The surface that this nanobody covered on its target, a bacterial DUF393 domain-containing protein, had two main parts: the end of a helix with the loop that follows it, and a β-strand whose backbone was available for pairing. Everything said here about structures and binding was predicted by computation rather than measured.

The target sequence was: MKPIQIFFYGNYLDYRLEITFYQRLKQKTPIKWIDISLRPDLLKIINKSTQEAQKTLFALDQNETLYEGLDAFCLIWETIQWLSWIPKLVRLPLVYQSCWIVYTISANMRFRLYRLRKKNHQND

The starting binder sequence was: EVQLVESGGGLVQPGGSLRLSCTTSTSVSGFNNTGWYRQAPGKQRELVASINSGGSIEYADSMKGRFTISRDNARNTVFLEMNNLTTEDTAVYYCNAIRRLGPRRYKIYWGQGTQVTVSS

Structure prediction before any mutation:
């Protein structure tokens, strides 16, 4: 069975913890986890930049459909047996819009904090 | 239903040139990106060149100056002109296209690939 592919920026601790948690759960379909902080060359296959991948998560399904952000997480949740009910709730009217706003704010905050941390470390 | 058909591969001597063609079953102007990738035996597939809908072109660093990507919207064809080939360019070359389905969804298409062999 062809795995889904998840492109994530592994320098974010919250991503590493979350992905480790998902890896312990039963998966309906194999998941290939791609840390683009180690393999930024693989982003070219989906035609995305490193900066875009630092802002949000990308997921490629078995049909070569690429999802970003909240939709990428929904793909992960659909694949994990115990979490497959979550996308059904997220896709309800108004719920999706609310979740997307929260996700977007969180993703932008994570990206800005990462850049500030990298800049301070580089100046030291 | 979208199909990408590569042609123009084959055997060539070092220093030679080849022109690869990729014909799409739908309008090539409808893709956000089209391009060429290659995969040598035992290696991961890598970008060679791509062209976006606005005409911006990206080349892999090692291919700059030797390879040229172009697009013919009337023929729904994307070309890769490869010059000054070396044995290290031996690989299967794949046509790639990306179409935006929605604000956060994209579809990626691949051709079957065409073999390019550079040998004496």
């Amino acid at each position: 069975m062809k795995p889904i592919q998840i492109f994530f920026y592994g320098n974010y601790l919250d991503y590493r913890l979350e992905i480790t948690f998902y890896q312990r759960l039963k998966q309906k379909t194999p998941i290939k986890w791609i840390d683009i902080s180690l393999r930024p060359d693989l982003l070219k296959i989906i035609n995305k930049s490193t900066q875009e991948a630092q802002k949000t998560l990308f997921a490629l399904d078995q049909n070569e459909t690429l999802y970003e952000g909240l939709d990428a997480f929904c793909l992960i949740w659909e694949t994990i047996q115990w979490l497959s009910w979550i996308p059904k709730l997220v896709r309800l009217p108004l719920v999706y819009q609310s979740c997307w706003i929260v996700y977007t704010i969180s993703a932008n905050m994570r990206f800005r904090l990462y850049r500030l941390r990298k800049k301070n470390h580089q100046n030291d | 239903e979208v199909q990408l058909v590569e042609s123009g591969g084959g055997l060539v001597q070092p220093g030679g040139s080849l022109r690869l063609s990729c014909t799409t079953s739908t309008s090539v102007s409808g893709f956000n990106n089209t391009g060429w990738y290659r995969q040598a035996p035992g290696k991961q597939r890598e970008l060679v060149a791509s062209i976006n809908s606005g005409g911006s072109i990206e080349y892999a660093d090692s291919m700059k100056g030797r390879f040229t990507i172009s697009r013919d919207n009337a023929r729904n064809t994307v070309f890769l002109e490869m010059n000054n080939l070396t044995t290290e360019d031996t690989a299967v070359y794949y046509c790639n296209a990306i179409r935006r389905l929605g604000p956060r969804r994209y579809k990626i298409y691949w051709g079957q690939g065409t073999q390019v062999t550079v040998s004496s």

Residues are numbered sequentially along each chain, not by an antibody scheme. In the starting model, the binder's third complementarity-determining region (CDR3) lay along the strand, where its Arg104, Tyr106 and Ile108 formed backbone hydrogen bonds with target Glu68, Leu66 and Glu64, respectively. At the helix, binder Tyr37, Leu47 and Glu58 gathered around target Lys44. Each step tested a mutation against the baseline, the best design found up to that point.

The first step made I108L in CDR3, and the variant was predicted to associate with the target more readily than the starting design. Isoleucine had rested against target Ile46. Leucine kept that contact and the backbone bond to Glu64, and also reached target Leu60. The two side chains have the same size, but leucine branches one carbon farther from the backbone, a shape that probably fitted this nonpolar patch better. I108L was carried forward.

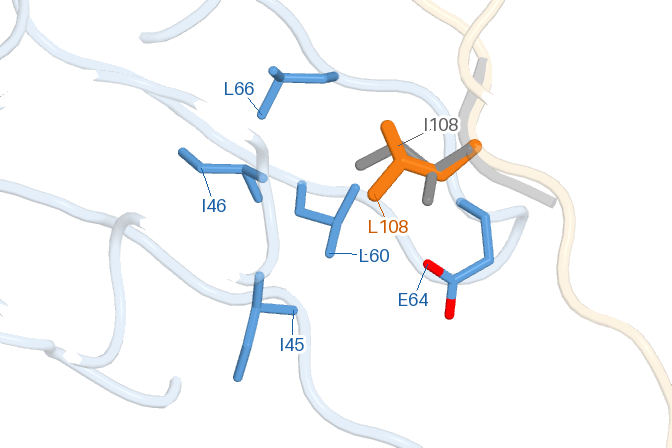
The I108L site near target Ile46, Leu60 and Glu64, with the old side chain in gray, the new one in orange and target residues in blue. Each close-up shows one of several predicted models, with close polar atoms joined by dashes; only those that persist from model to model count as bonds in the text.

According to the structural model, the CDR3 mutation Y106W increased binding. Tyrosine had hydrogen-bonded to target Lys48 and lain against Lys48 and Leu66. Tryptophan gave up that hydrogen bond but kept the packing and the backbone pairing, while extending to target Phe58 and Glu68. Elsewhere, binder Asn33 lost its hydrogen bond to target Asn47. The surface covered by the larger indole ring apparently outweighed both polar losses, and Y106W joined the baseline.

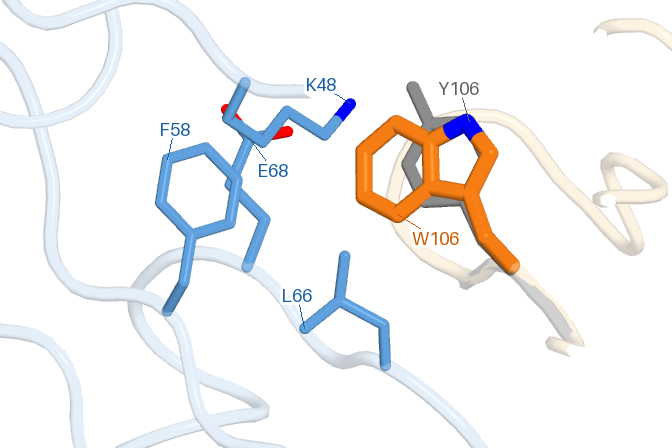
The Y106W site with target Lys48, Phe58, Leu66 and Glu68.

In the R105I variant, the binder's predicted hold on the target was essentially unchanged. This CDR3 residue leaned on target Tyr67, whether it was arginine or isoleucine. Either can offer aliphatic carbons to an aromatic ring, which suggested that the positive charge contributed little. The baseline kept Arg105.

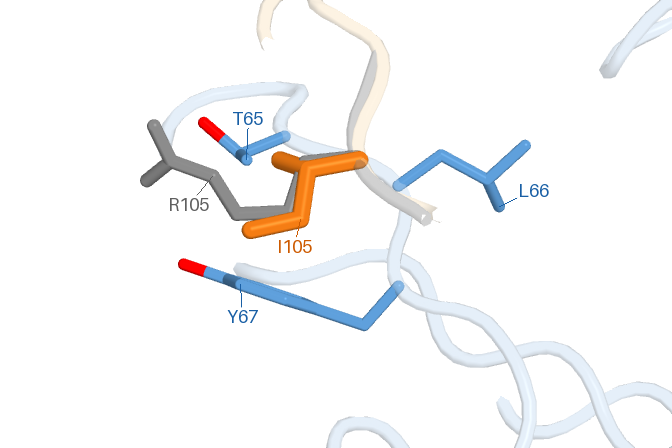
The R105I site with target Thr65, Leu66 and Tyr67.

L101W, also in CDR3, was evaluated next, and its computed effect on binding was unfavorable. Leucine had only grazed target Thr65, and tryptophan found no lasting contact at all, although binder Asn33 regained its hydrogen bond to target Asn47. These contacts did not readily explain the loss; the bulky ring may have disturbed the conformation of the loop. Leu101 was retained.

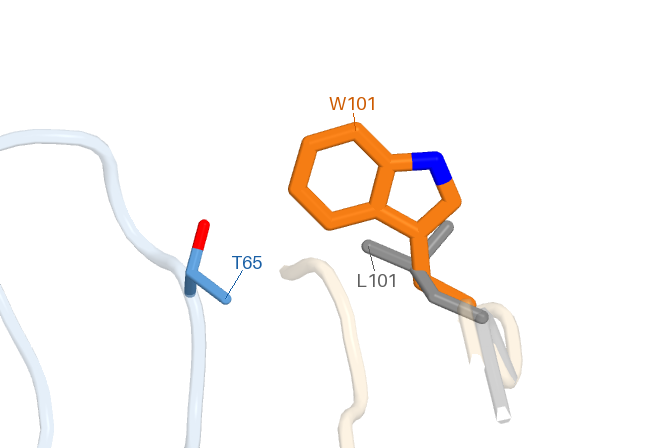
The L101W site with target Thr65.

The next step examined L108F, and predicted binding held about level. Phenylalanine kept the backbone bond and the contact with target Ile46, while exchanging Leu60 for packing against Glu64 and Leu66. Binder Tyr37 no longer packed against target Lys44 and Ile45, and binder Asn33 traded its packing against Asn47 for a hydrogen bond. Gains along the strand may have been offset by losses at the helix. Leu108 stayed.

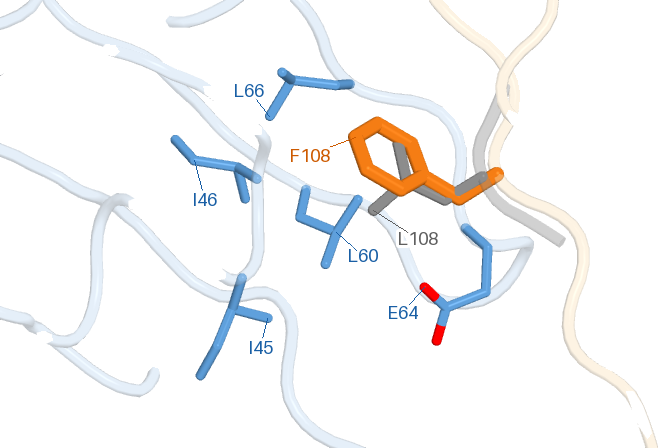
The L108F site with target Ile45, Ile46, Leu60, Glu64 and Leu66.

With R104H in CDR3, the binder was predicted to associate more readily than the baseline. The baseline arginine had packed against target Glu68 and Trp100 and hydrogen-bonded to target Tyr96. Histidine preserved the packing and the backbone pairing, but replaced the bond to Tyr96 with one to Glu68. A compact ring that both packs and donates a hydrogen bond may have secured this end of the strand better than a long, flexible chain. The gain came even though binder Leu108 lost touch with target Leu60. R104H was carried forward.

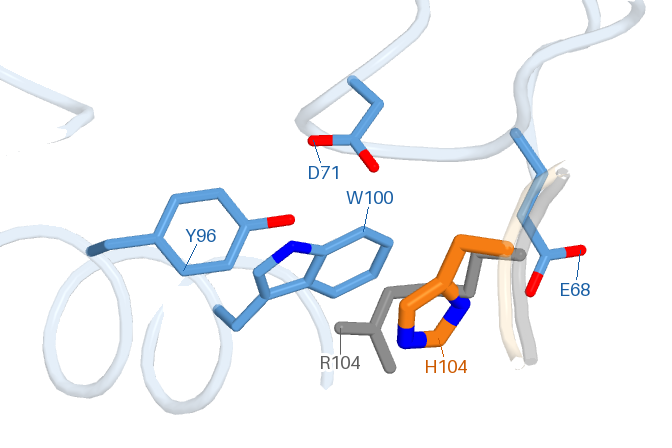
The R104H site with target Glu68, Asp71, Tyr96 and Trp100.

At the same position, the model indicated that H104N decreased binding. Asparagine retained only the backbone bond to target Glu68, losing the additional hydrogen bond and the packing against Glu68 and Trp100. A small polar side chain therefore seemed insufficient, although this step could not separate the value of histidine's packing from that of its hydrogen bond. His104 remained.

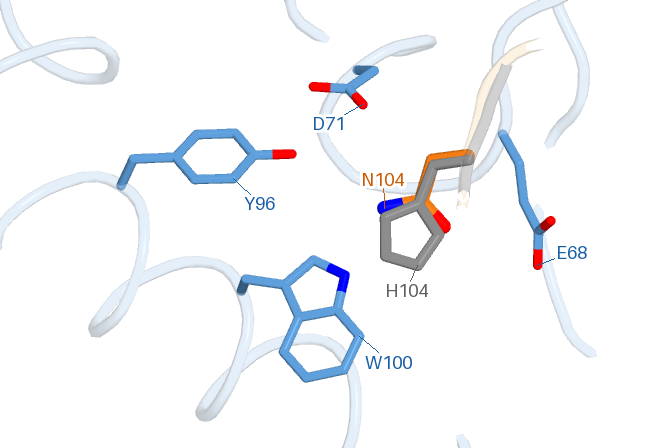
The H104N site with target Glu68, Asp71, Tyr96 and Trp100.

In the N52E variant, altered in CDR2, the modelled grip on the target was much the same. Neither asparagine nor glutamate made a persistent contact, so the added negative charge presumably had no close partner to attract or repel. The mutation was not kept.

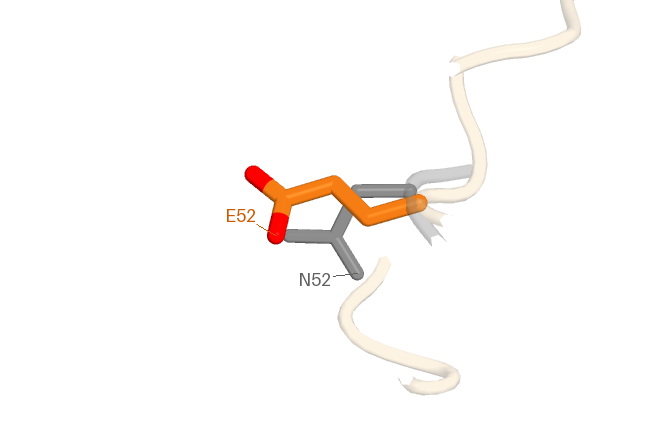
The N52E site, with no target residue near enough to be shown.

When R105K was assessed, the prediction for binding was neutral. Lysine preserved the positive charge and the contact with target Tyr67, and also lay against target Thr65. The extra contact, made by a flexible chain, apparently added too little to matter, and Arg105 stayed.

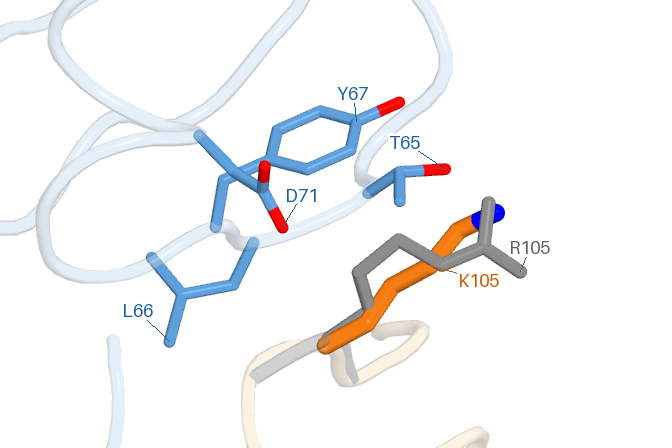
The R105K site with target Thr65, Leu66, Tyr67 and Asp71.

The following step concerned V28I in CDR1, and computed binding held steady. Valine had no stable contact with the target, and isoleucine, larger by one methylene group, made none either. The baseline was left as it was.

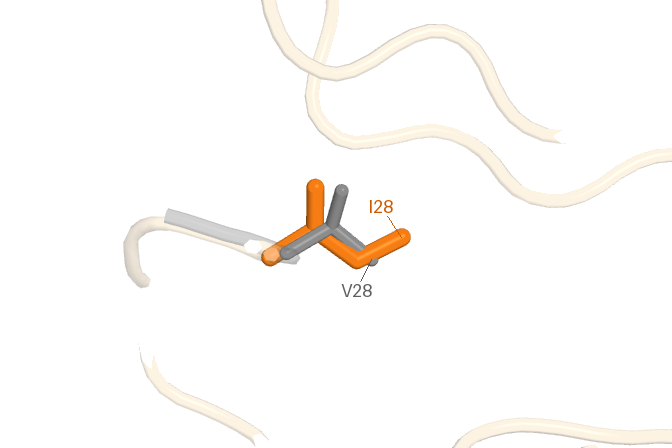
The V28I site, with no target residue within drawing distance.

The L108Y variant was expected to associate less readily than the baseline. Tyrosine kept leucine's contact with target Ile46 and its backbone pairing, and added packing against Glu64 and Leu66 and a hydrogen bond to the Ile46 backbone. Binder Tyr37, however, lost its packing against target Lys44. Phenylalanine had caused that loss too, without a net penalty against an earlier baseline, so the hydroxyl group was a plausible cause. Placing it among nonpolar residues may have cost more than its hydrogen bond repaid. Leu108 was retained.

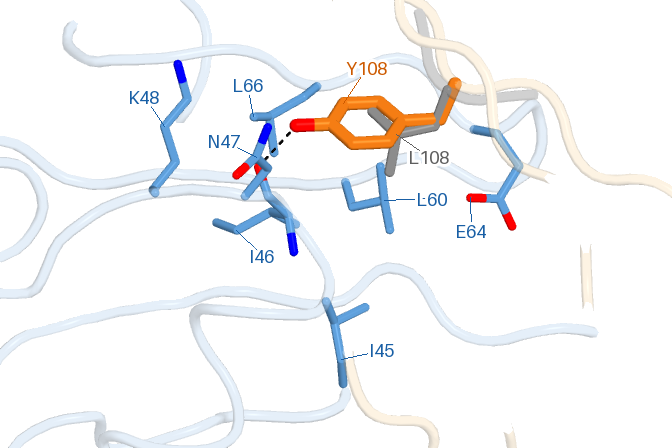
The L108Y site with target residues including Ile46, Leu60, Glu64 and Leu66.

According to the model, N33S in CDR1 left binding largely unaffected. In this baseline asparagine only brushed target Asn47, and the smaller serine did likewise, as might be expected at the rim of an interface. Binder Leu108 recovered its contact with target Leu60, but without evident benefit. Asn33 was kept.

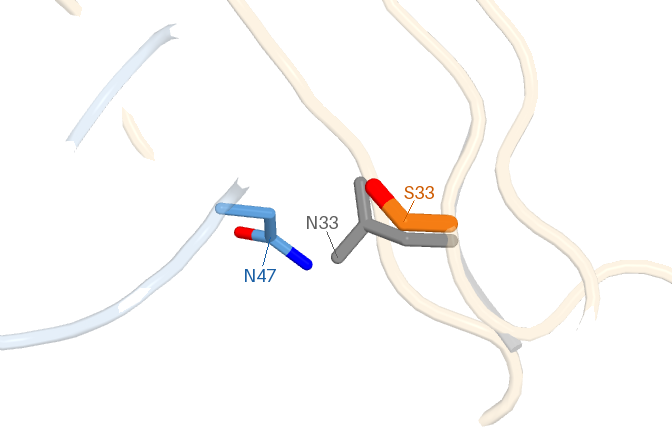
The N33S site with target Asn47.

With P103E in CDR3, the binder's computed hold was about unchanged. Both proline and glutamate made only glancing contact with target Glu68, perhaps too little for the like charges to repel appreciably. Binder Leu108 again reached target Leu60. The mutation was not adopted.

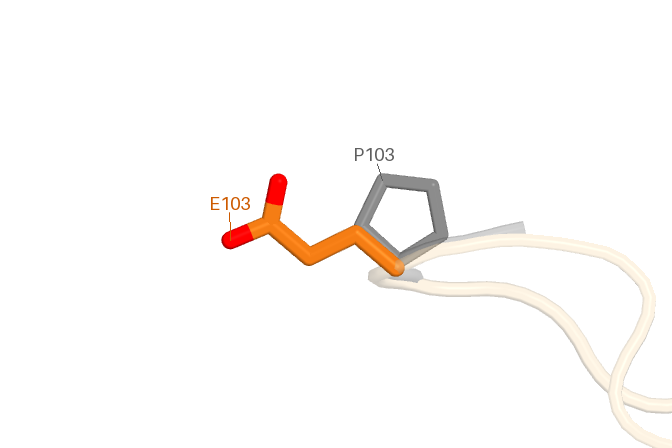
The P103E site, with no target residue close enough to be drawn.

P103A was tested at the same position, and its predicted effect was neutral. Alanine skimmed target Glu68 as proline had, and the contact between binder Leu108 and target Leu60 returned once more. Together, the two replacements suggested that the loop did not depend on proline's rigid ring. Pro103 remained in the baseline.

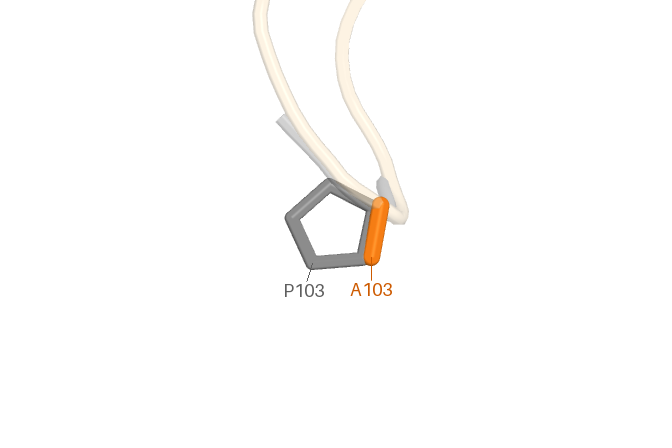
The P103A site, with no target residue near enough to appear.

For E58D in CDR2, modelled binding stayed at about the baseline level. Aspartate is one methylene group shorter than glutamate, yet it formed the same salt bridge with target Lys44, whose flexible side chain could probably absorb the difference. Here too, binder Leu108 regained target Leu60. Glu58 was kept.

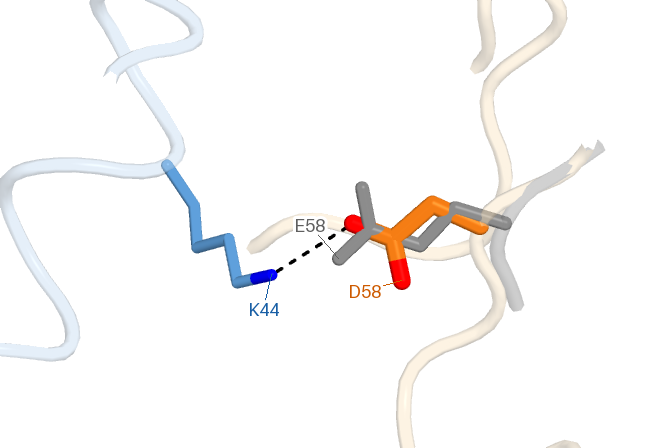
The E58D site with target Lys44.

The L108R variant was predicted to associate far less readily than the baseline. Arginine kept the backbone pairing, packed against target Glu64, formed a salt bridge with it and hydrogen-bonded to the backbone of target Ile45. It lost leucine's contact with Ile46, however, and binder Tyr37 stopped packing against target Lys44. Removing water from a charged group is costly, and the new polar bonds probably could not repay both that cost and the lost hydrophobic contact. The mutation was discarded.

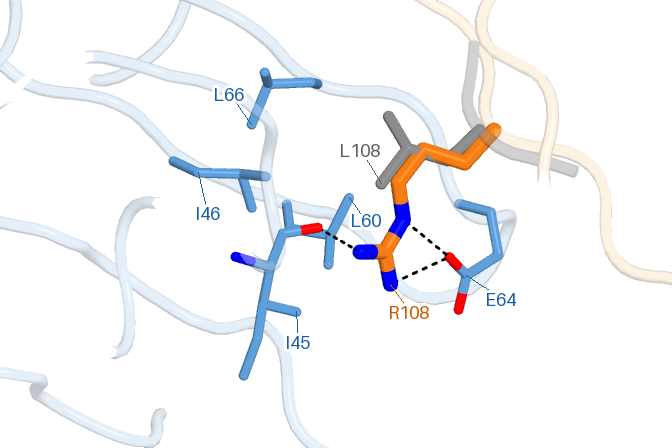
The L108R site with target Ile45, Ile46, Leu60, Glu64 and Leu66.

In the structural model, R105S left binding about where it had been. Even the short serine side chain maintained the contact that arginine had made with target Tyr67, supporting the inference that neither length nor charge mattered much here. Arg105 was retained.

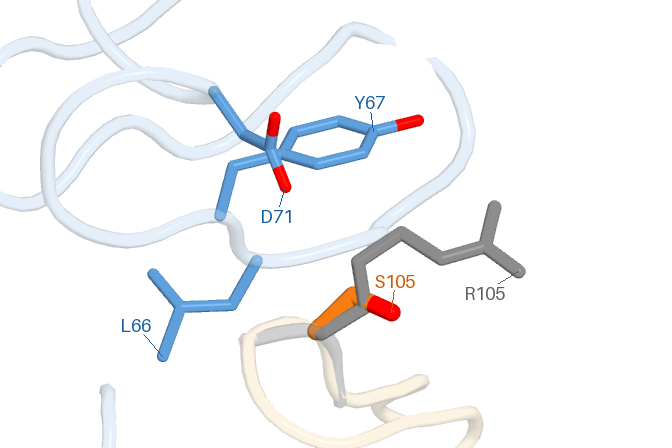
The R105S site with target Leu66, Tyr67 and Asp71.

The best design overall was R104H/Y106W/I108L. It was predicted to bind far better than the starting nanobody, and its interface was modelled with confidence.

Its sequence was: EVQLVESGGGLVQPGGSLRLSCTTSTSVSGFNNTGWYRQAPGKQRELVASINSGGSIEYADSMKGRFTISRDNARNTVFLEMNNLTTEDTAVYYCNAIRRLGPHRWKLYWGQGTQVTVSS

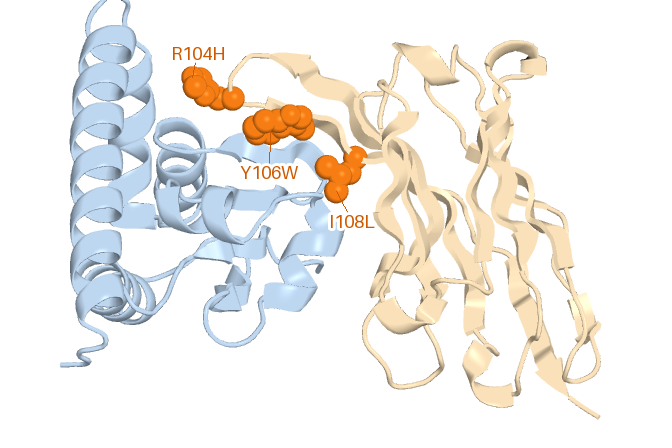
The whole final complex, with the target in pale blue, the binder in pale orange and the R104H/Y106W/I108L side chains as orange spheres.

For this target, the predictions favored a CDR3 that paired with the strand from Glu64 to Glu68 and placed well-fitted side chains at alternating positions. Binder position 104 did best with histidine, which hydrogen-bonded to target Glu68 and packed against Glu68 and Trp100. Position 106 favored the broad ring of tryptophan, spanning target Lys48, Phe58, Leu66 and Glu68. Position 108 favored the medium-sized, nonpolar leucine against target Ile46, while its contact with Leu60 came and went without tracking the outcome.

Around this core, binder Tyr37 and Leu47 met target Lys44, as did an acidic residue at position 58, where either length served. Binder Ile98, Lys107 and Trp110 contacted target Asn47, Asn63 and Glu64, respectively, though their importance was not tested. Binder positions 28, 33, 52, 103 and 105 tolerated the replacements tried but gained nothing from them. The predictions argued against tryptophan at 101, asparagine at 104, and tyrosine or especially arginine at 108, where added polar bonds were a poor exchange for a nonpolar fit.